# Reading a minibinder's interface with a Fromanvirus helicase

The binder covered a patch of a Fromanvirus helicase made up of a strand near the end of the target chain, a neighbouring helix end and the loop that follows it. The starting design was a 92-residue minibinder whose third strand ran alongside that target strand.

Target sequence: MLPQRFPTVVVSSTVQKARSLADALGLRDYYPYAADQRIFFEGARADRAVIDADADVPEDFMEDLYCTVQILFQGSISRVSVKTVT

Starting binder: SLEEAKEAIQYAKEENKKSGDKPFGEIYEIEFRDKKTGKKKYQLGIEYPYEADYYLFPSKKALIKFLKENGLKAEWELIDEDDYPTIKKLKV

In silico complex, binder last:
């Protein structure tokens, strides 16, 4: 049986930038968070997180992401960049 | 830039030689439909255990030319029938 999927957590400096990153990656199901929105992430269920490599995400939010995604749900966290050619 | 993408490919190739039989970096050709515009987008993805870089190409022709110039060939393909991304893992 396939594991239950959760929308991908996408974190950037602003919600709009998180949405832009998710759209640039072709993600269908995601929840965007700004770097200052750690409290909205509390209690989230997620097994995948994508963090904008260009964003400064506070350490307390990073700890919550690791604890929830990597430890609790045994998922993956990736720092991601998208660059345009030409 | 194209030069940045070439450097990223060379780095992944060199790191994979160091890792032996288990690839450290995985390289992907990605095609998906942009939700906002409805137009297809073409990406080269280079994925490592905790980080990944994606390079958005202006056209499929440009991406295919880049793959040929860098000796990258598809190893396997996952085709999505419901407008999900089409992903091809490239042999490094």
């Amino acid at each position: 049986m396939l594991p239950q999927r959760f929308p991908t957590v996408v974190v950037s400096s602003t919600v709009q930038k998180a949405r832009s990153l998710a759209d640039a990656l072709g993600l269908r199901d995601y929840y965007p968070y700004a770097a200052d929105q750690r409290i909205f992430f509390e209690g989230a269920r997620a097994d995948r997180a994508v963090i904008d490599a260009d964003a400064d995400v506070p350490e307390d939010f990073m700890e919550d992401l690791y604890c929830t995604v990597q430890i609790l749900f045994q998922g993956s966290i990736s720092r991601v960049s998208v660059k345009t050619v030409t | 830039s194209l030069e940045e993408a070439k450097e990223a490919i060379q780095y992944a190739k060199e790191e994979n030689k160091k890792s032996g039989d288990k690839p450290f970096g995985e390289i992907y050709e990605i095609e998906f439909r942009d939700k906002k515009t409805g137009k297809k987008k073409y990406q080269l993805g280079i994925e490592y255990p905790y980080e990944a870089d994606y390079y958005l190409f202006p056209s499929k022709k440009a991406l295919i030319k880049f793959l040929k110039e860098n000796g990258l060939k598809a190893e396997w393909e996952l085709i999505d029938e419901d407008d999900y991304p089409t992903i091809k893992k490239l042999k490094v």

All structures and binding effects described here were predicted by computer, and none was measured in a laboratory. Every replacement was made in the binder, and target residues are labelled as such.

## Trial 1: Q43F, F57Y, Y84F

Together, Q43F, F57Y and Y84F were predicted to be strongly deleterious. Q43, in strand 2, had hydrogen bonded to the backbone of target A24. Of the two loop residues, F57 had rested on target V85, and Y84 had lain against target R28 and hydrogen bonded to it. The variant could not be placed reliably. Phenylalanine cannot form either side-chain hydrogen bond, but no single replacement could be blamed.

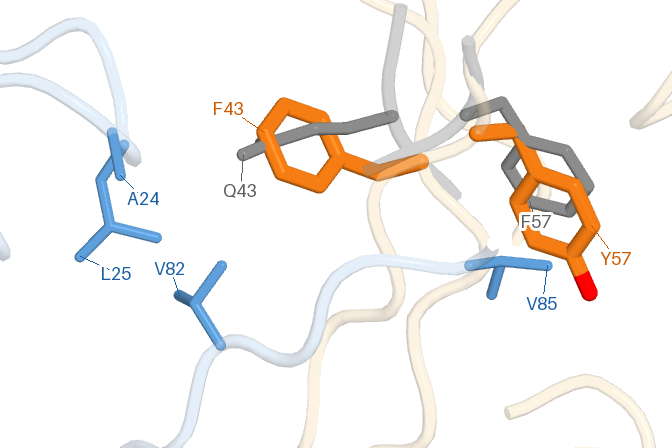
Q43F and F57Y near target A24, L25, V82 and V85, with old side chains in gray, new ones in orange and target residues in blue. Throughout, dashed lines are the polar contacts of just the one model drawn; the discussion ignores those that don't recur across predictions.

## Trial 2: K35V

K35V was predicted to be neutral. This loop lysine had hydrogen bonded to the backbone of target L27, whereas valine leaned against target R28. The new packing may have offset the lost bond, or neither mattered much. The starting design was kept.

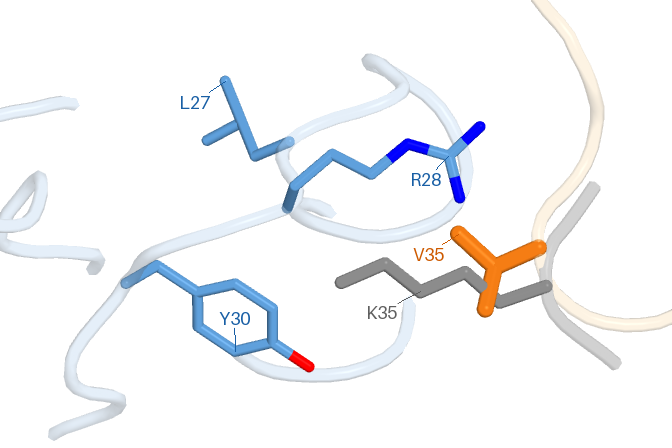
K35V beside target L27, R28 and Y30.

## Trial 3: P49Y, D53Q, Y54H

The combination of P49Y, D53Q and Y54H ranked lower than the best design so far. Loop residue P49 had grazed target I77 and S78, while tyrosine made no lasting contact. In strand 3, glutamine lost the hydrogen bond from D53 to target S81. H54 kept the backbone pairing and the contacts with target L25 and V82, but no longer reached target V80. Binder E51 also came off target R79. A smaller, more polar ring plausibly covered this hydrophobic patch less well, though its effect was not isolated.

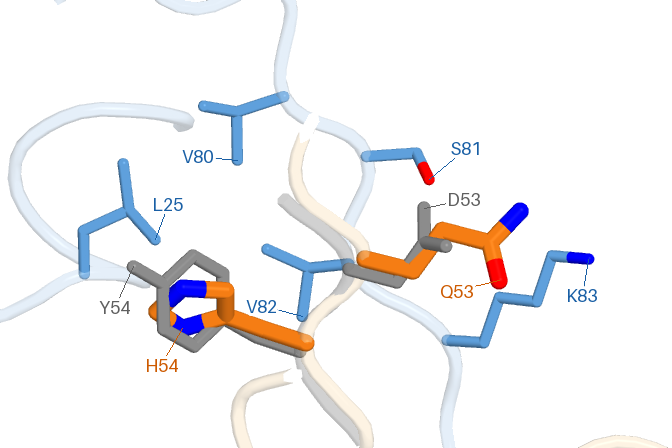
Y54H and D53Q with target L25, V80, S81, V82 and K83.

## Trial 4: F32D, A52P, D53G

F32D, A52P and D53G were predicted to destabilize the complex severely. F32, in strand 1, had covered target L25 and G26. A52 had paired its backbone with target R79 and S81, and D53 had bonded to target S81. No dependable binding arrangement emerged. Each replacement was a plausible cause: aspartate brings charge to a nonpolar contact, proline lacks the backbone NH used in pairing, and glycine tends to loosen strands.

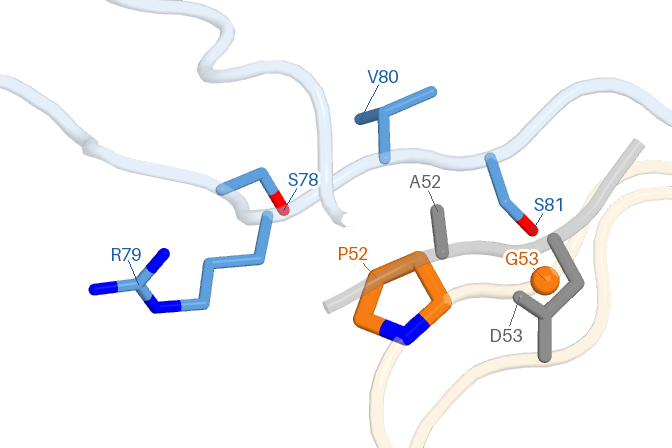
A52P and D53G, laid onto the earlier design's pose, with target S78, R79, V80 and S81.

## Trial 5: L2T, L56F

With L2T and L56F, the design was far inferior by the score. L2, in helix 1, had sat against target V85, and L56, in strand 3, had made backbone hydrogen bonds with target K83 and V85. The variant's position was uncertain. Threonine may have offered the valine too little nonpolar surface, or phenylalanine may have crowded the paired strands.

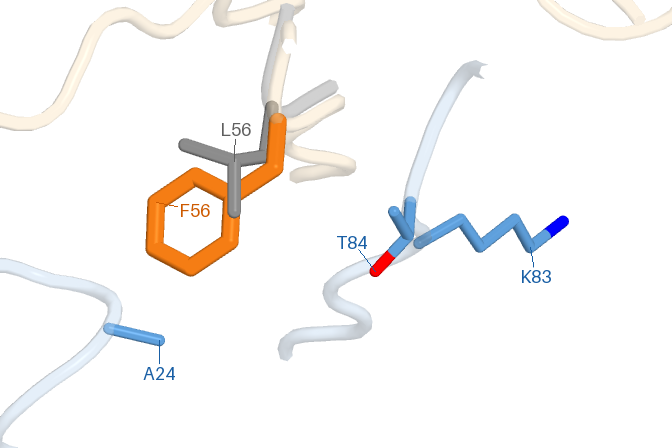
L56F near target A24, K83 and T84.

## Trial 6: E3Q, Y50F

E3Q with Y50F was expected neither to help nor to hurt. Position 3, in helix 1, had no persistent target contact either way. Loop position 50 kept its backbone hydrogen bond with target R79, which suggested that the tyrosine hydroxyl was dispensable.

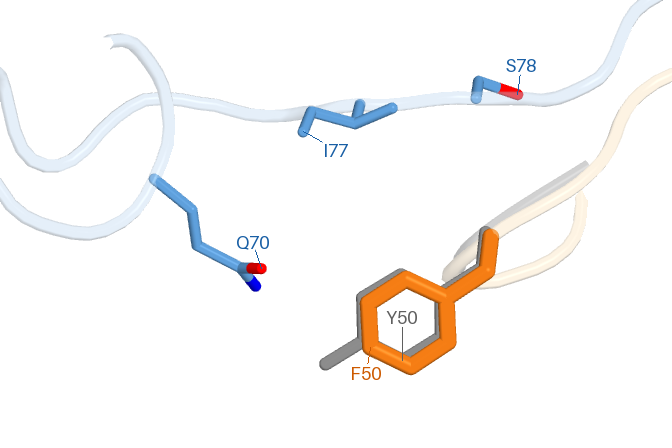
Y50F near target Q70, I77 and S78.

## Trial 7: Y55Q

Y55Q alone was predicted to be strongly deleterious. This strand 3 tyrosine had lain across target K83 and V85, and with glutamine the binder had no reliable placement. A broad ring can cover both a valine and the hydrocarbon stem of a lysine, which a flexible amide probably could not do. As a single replacement, it was direct evidence that position 55 mattered to the prediction.

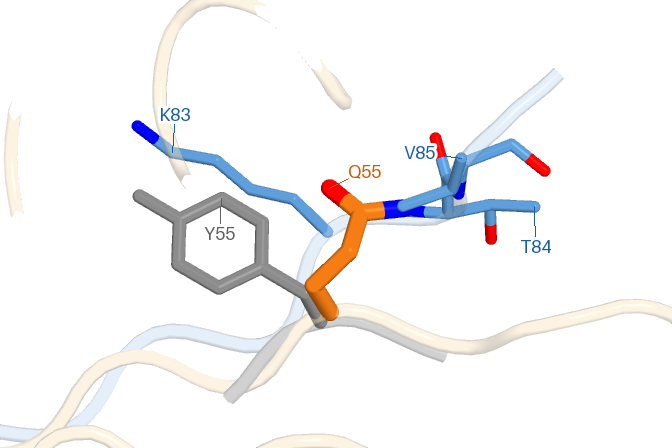
Y55Q, laid onto the earlier design's pose, with target K83, T84 and V85.

## Trial 8: K35R, Y50E, P58T

The variant carrying K35R, Y50E and P58T ranked about level with the best design so far. R35 traded the hydrogen bond to the backbone of target L27 for one to the backbone of target R28, and also packed against that residue. E50 retained the backbone bond to target R79. Loop residue T58 brushed target V85, as proline had, and target T86 too. Binder E51 lost its packing on target R79. These loop positions appeared tolerant, and the starting design still stood.

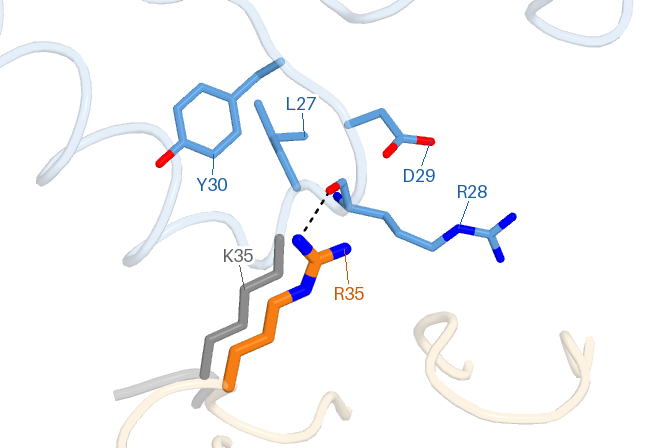
K35R with target L27, R28, D29 and Y30.

## Trial 9: F32Y, D53N, Y54L

F32Y, D53N and Y54L were expected to hurt badly. F32 and Y54 had both pressed on target L25, with Y54 also reaching target V80 and V82, while D53 had bonded to target S81. The new complex was too uncertain to read contacts from. Leucine may have underfilled the space of the ring, or the added hydroxyl at 32 may have fitted poorly.

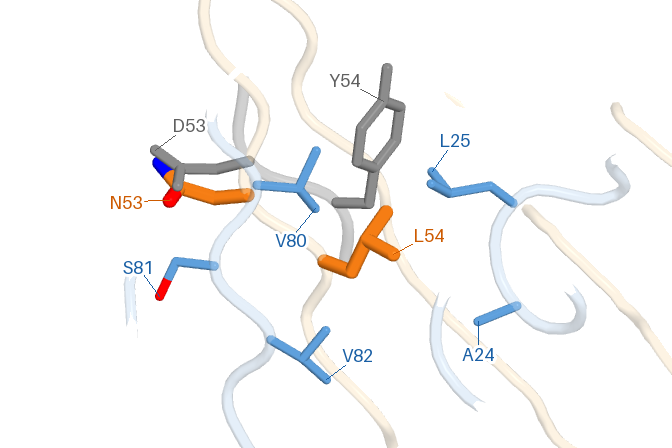
Y54L and D53N with target A24, L25, V80, S81 and V82.

## Trial 10: D53E

By itself, D53E was predicted to be neutral. The longer glutamate kept the charge but only grazed target S81, where aspartate had made a hydrogen bond. That bond therefore seemed to contribute little, making its loss an unlikely sole explanation for trials 3, 4 and 9.

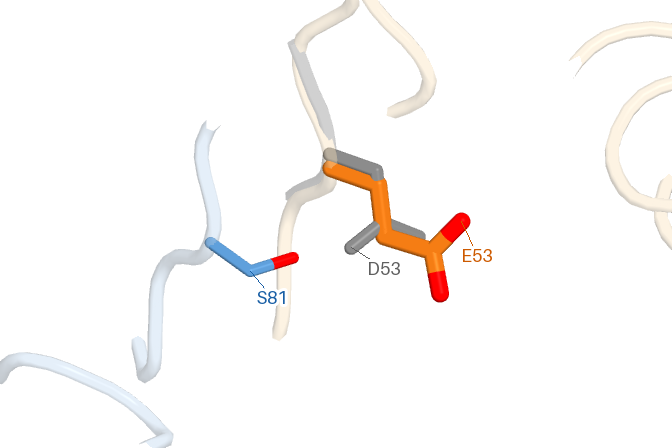
D53E beside target S81.

## Trial 11: P85M

P85M was predicted to be beneficial and gave the new best design so far. Proline, in binder strand 5, had only skimmed target G26, whereas methionine packed against it. Glycine leaves the backbone exposed, and a long, flexible nonpolar side chain could plausibly settle onto that surface. Removing proline may also have suited the strand. M85 was carried forward.

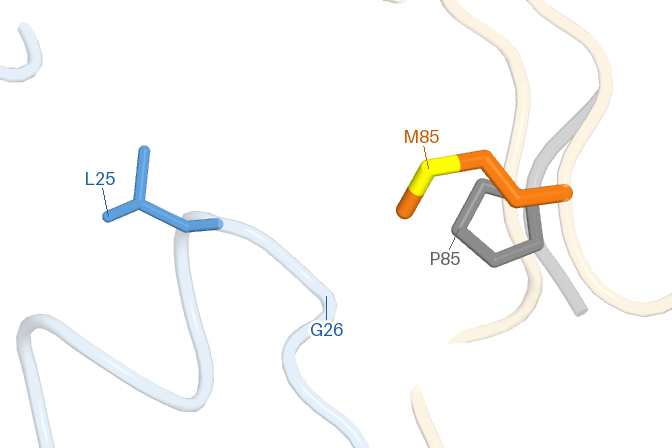
P85M with target L25 and G26.

## Trial 12: Y50F, D53E

Adding Y50F and D53E left the ranking essentially unchanged. F50 kept the backbone bond to target R79, and E53 again made only slight contact with target S81. Elsewhere, binder E4 gained a salt bridge with target K83, while binder K36 lost one with target D23, possibly an even exchange. Neither replacement was kept.

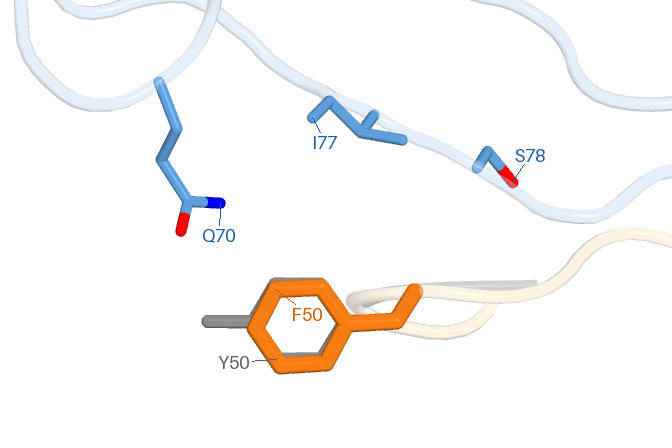
Y50F beside target Q70, I77 and S78.

## Trial 13: S1A, L2F, D53P

S1A, L2F and D53P together ranked far lower. At the chain's start, alanine brushed target T84 and V85, as serine had, plus target T86. F2 still rested on target V85. P53 lost the hydrogen bond to target S81, and binder E51 lost both its backbone bond to target S78 and its packing on target R79. Binder E4 gained packing and a salt bridge with target K83, evidently without compensating. Proline may have distorted strand 3, although the larger ring at position 2 could also have contributed.

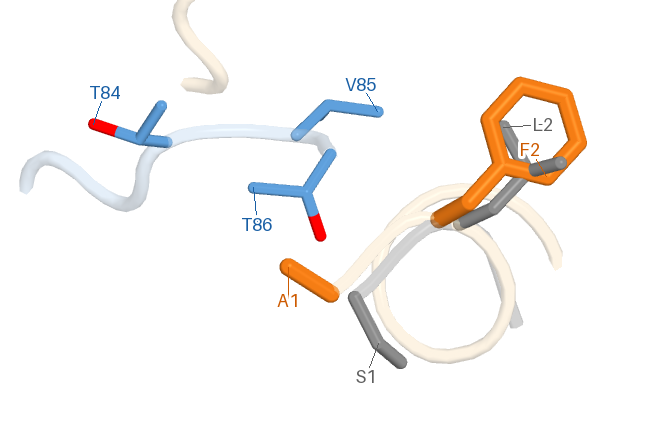
S1A and L2F with target T84, V85 and T86.

## Trial 14: K35R, F57D

The pair K35R and F57D was predicted to destabilize the complex greatly. In the best design so far, K35 only grazed target D23, R28 and Y30, while F57 packed against target V85. The variant had no trustworthy placement. Since K35R had been tolerated in trial 8, the likelier cause was the exchange of a nonpolar ring for a charge beside the valine.

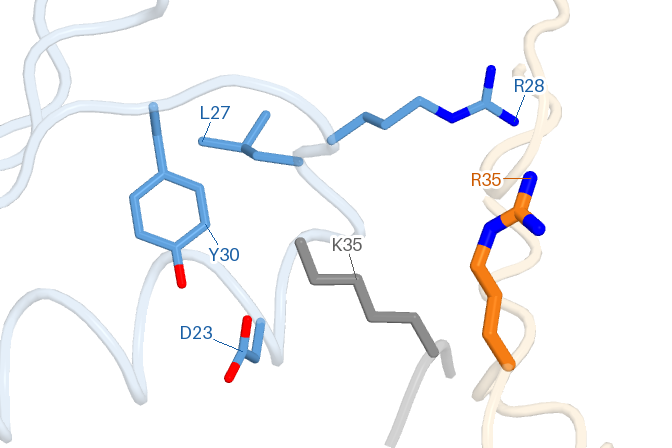
K35R, laid onto the earlier design's pose, with target D23, L27, R28 and Y30.

## Trial 15: S1G, Q43L

S1G with Q43L was superior by the score, and both were carried forward. G1 brushed target T84 and V85 much as serine had. L43 gave up the hydrogen bond to the backbone of target A24 and lightly touched target A24 and L25. Binder E4 gained packing and a salt bridge with target K83, and binder K35 gained a salt bridge with target D23. Leucine may have suited its nonpolar neighbours, or the binder may have settled slightly differently, but neither replacement could be credited alone.

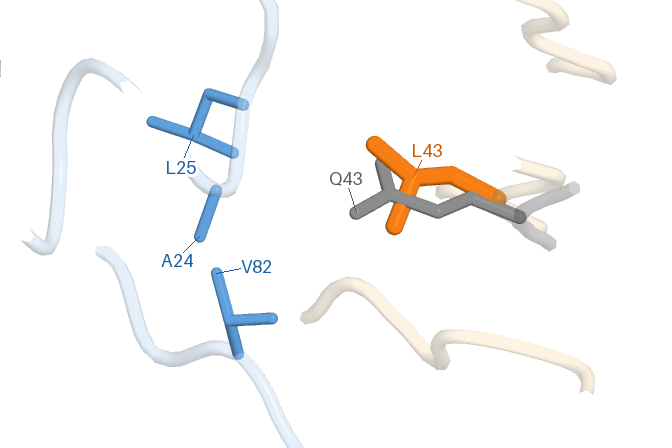
Q43L with target A24, L25 and V82.

## Trial 16: G25A, D53E, D83G

G25A, D53E and D83G were predicted to stabilize the complex, and all three were kept. Binder loop positions 25 and 83 had no lasting target contact before or after. E53 lost the hydrogen bond to target S81 and only skimmed target S81 and K83. The contacts did not explain the gain. Because D53E alone had been neutral, an effect of the loop replacements on the binder's own shape was one possibility.

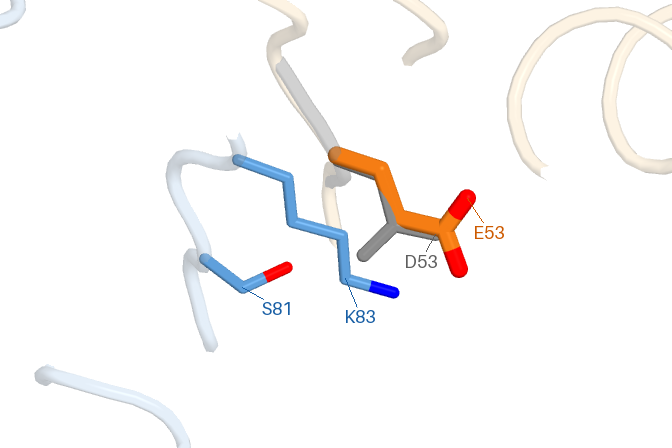
D53E with target S81 and K83.

## The final design and the target's preferences

The overall best design came from trial 16 and carried S1G, G25A, Q43L, D53E, D83G and P85M. It ranked far higher than the start, with a confidently predicted interface.

Final binder: GLEEAKEAIQYAKEENKKSGDKPFAEIYEIEFRDKKTGKKKYLLGIEYPYEAEYYLFPSKKALIKFLKENGLKAEWELIDEDGYMTIKKLKV

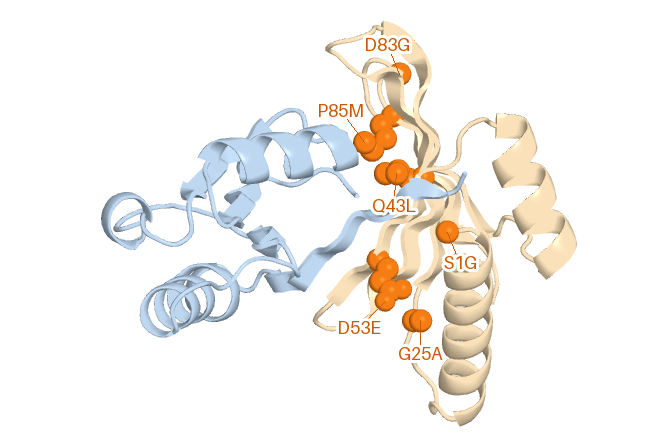
The whole final complex, with the target in pale blue, the binder in pale orange and side chains that differ from the start as orange spheres.

The predictions favored an intact strand pairing, with the backbones of binder Y50, A52, Y54 and L56 bonded along target R79, S81, K83 and V85. Around it, they favored large nonpolar or aromatic side chains: Y54 over target L25, V80 and V82, F32 over target L25 and G26, and Y55, F57 and L2 around target V85. Single replacements supported the ring at 55 and methionine at 85, against target G26. Evidence for the others came from combined changes.

At the rim, the favored design offered complementary charges, with E4 meeting target K83, K35 and K36 meeting target D23, and D80 and D82 meeting target R28, against which Y84 also packed. Positions 35 and 50 tolerated varied side chains, 43 accepted leucine, and 53 accepted either acid. The predictions argued against proline in the pairing strand, smaller side chains at 54, and polar or charged replacements at the nonpolar contacts with target L25 and V85.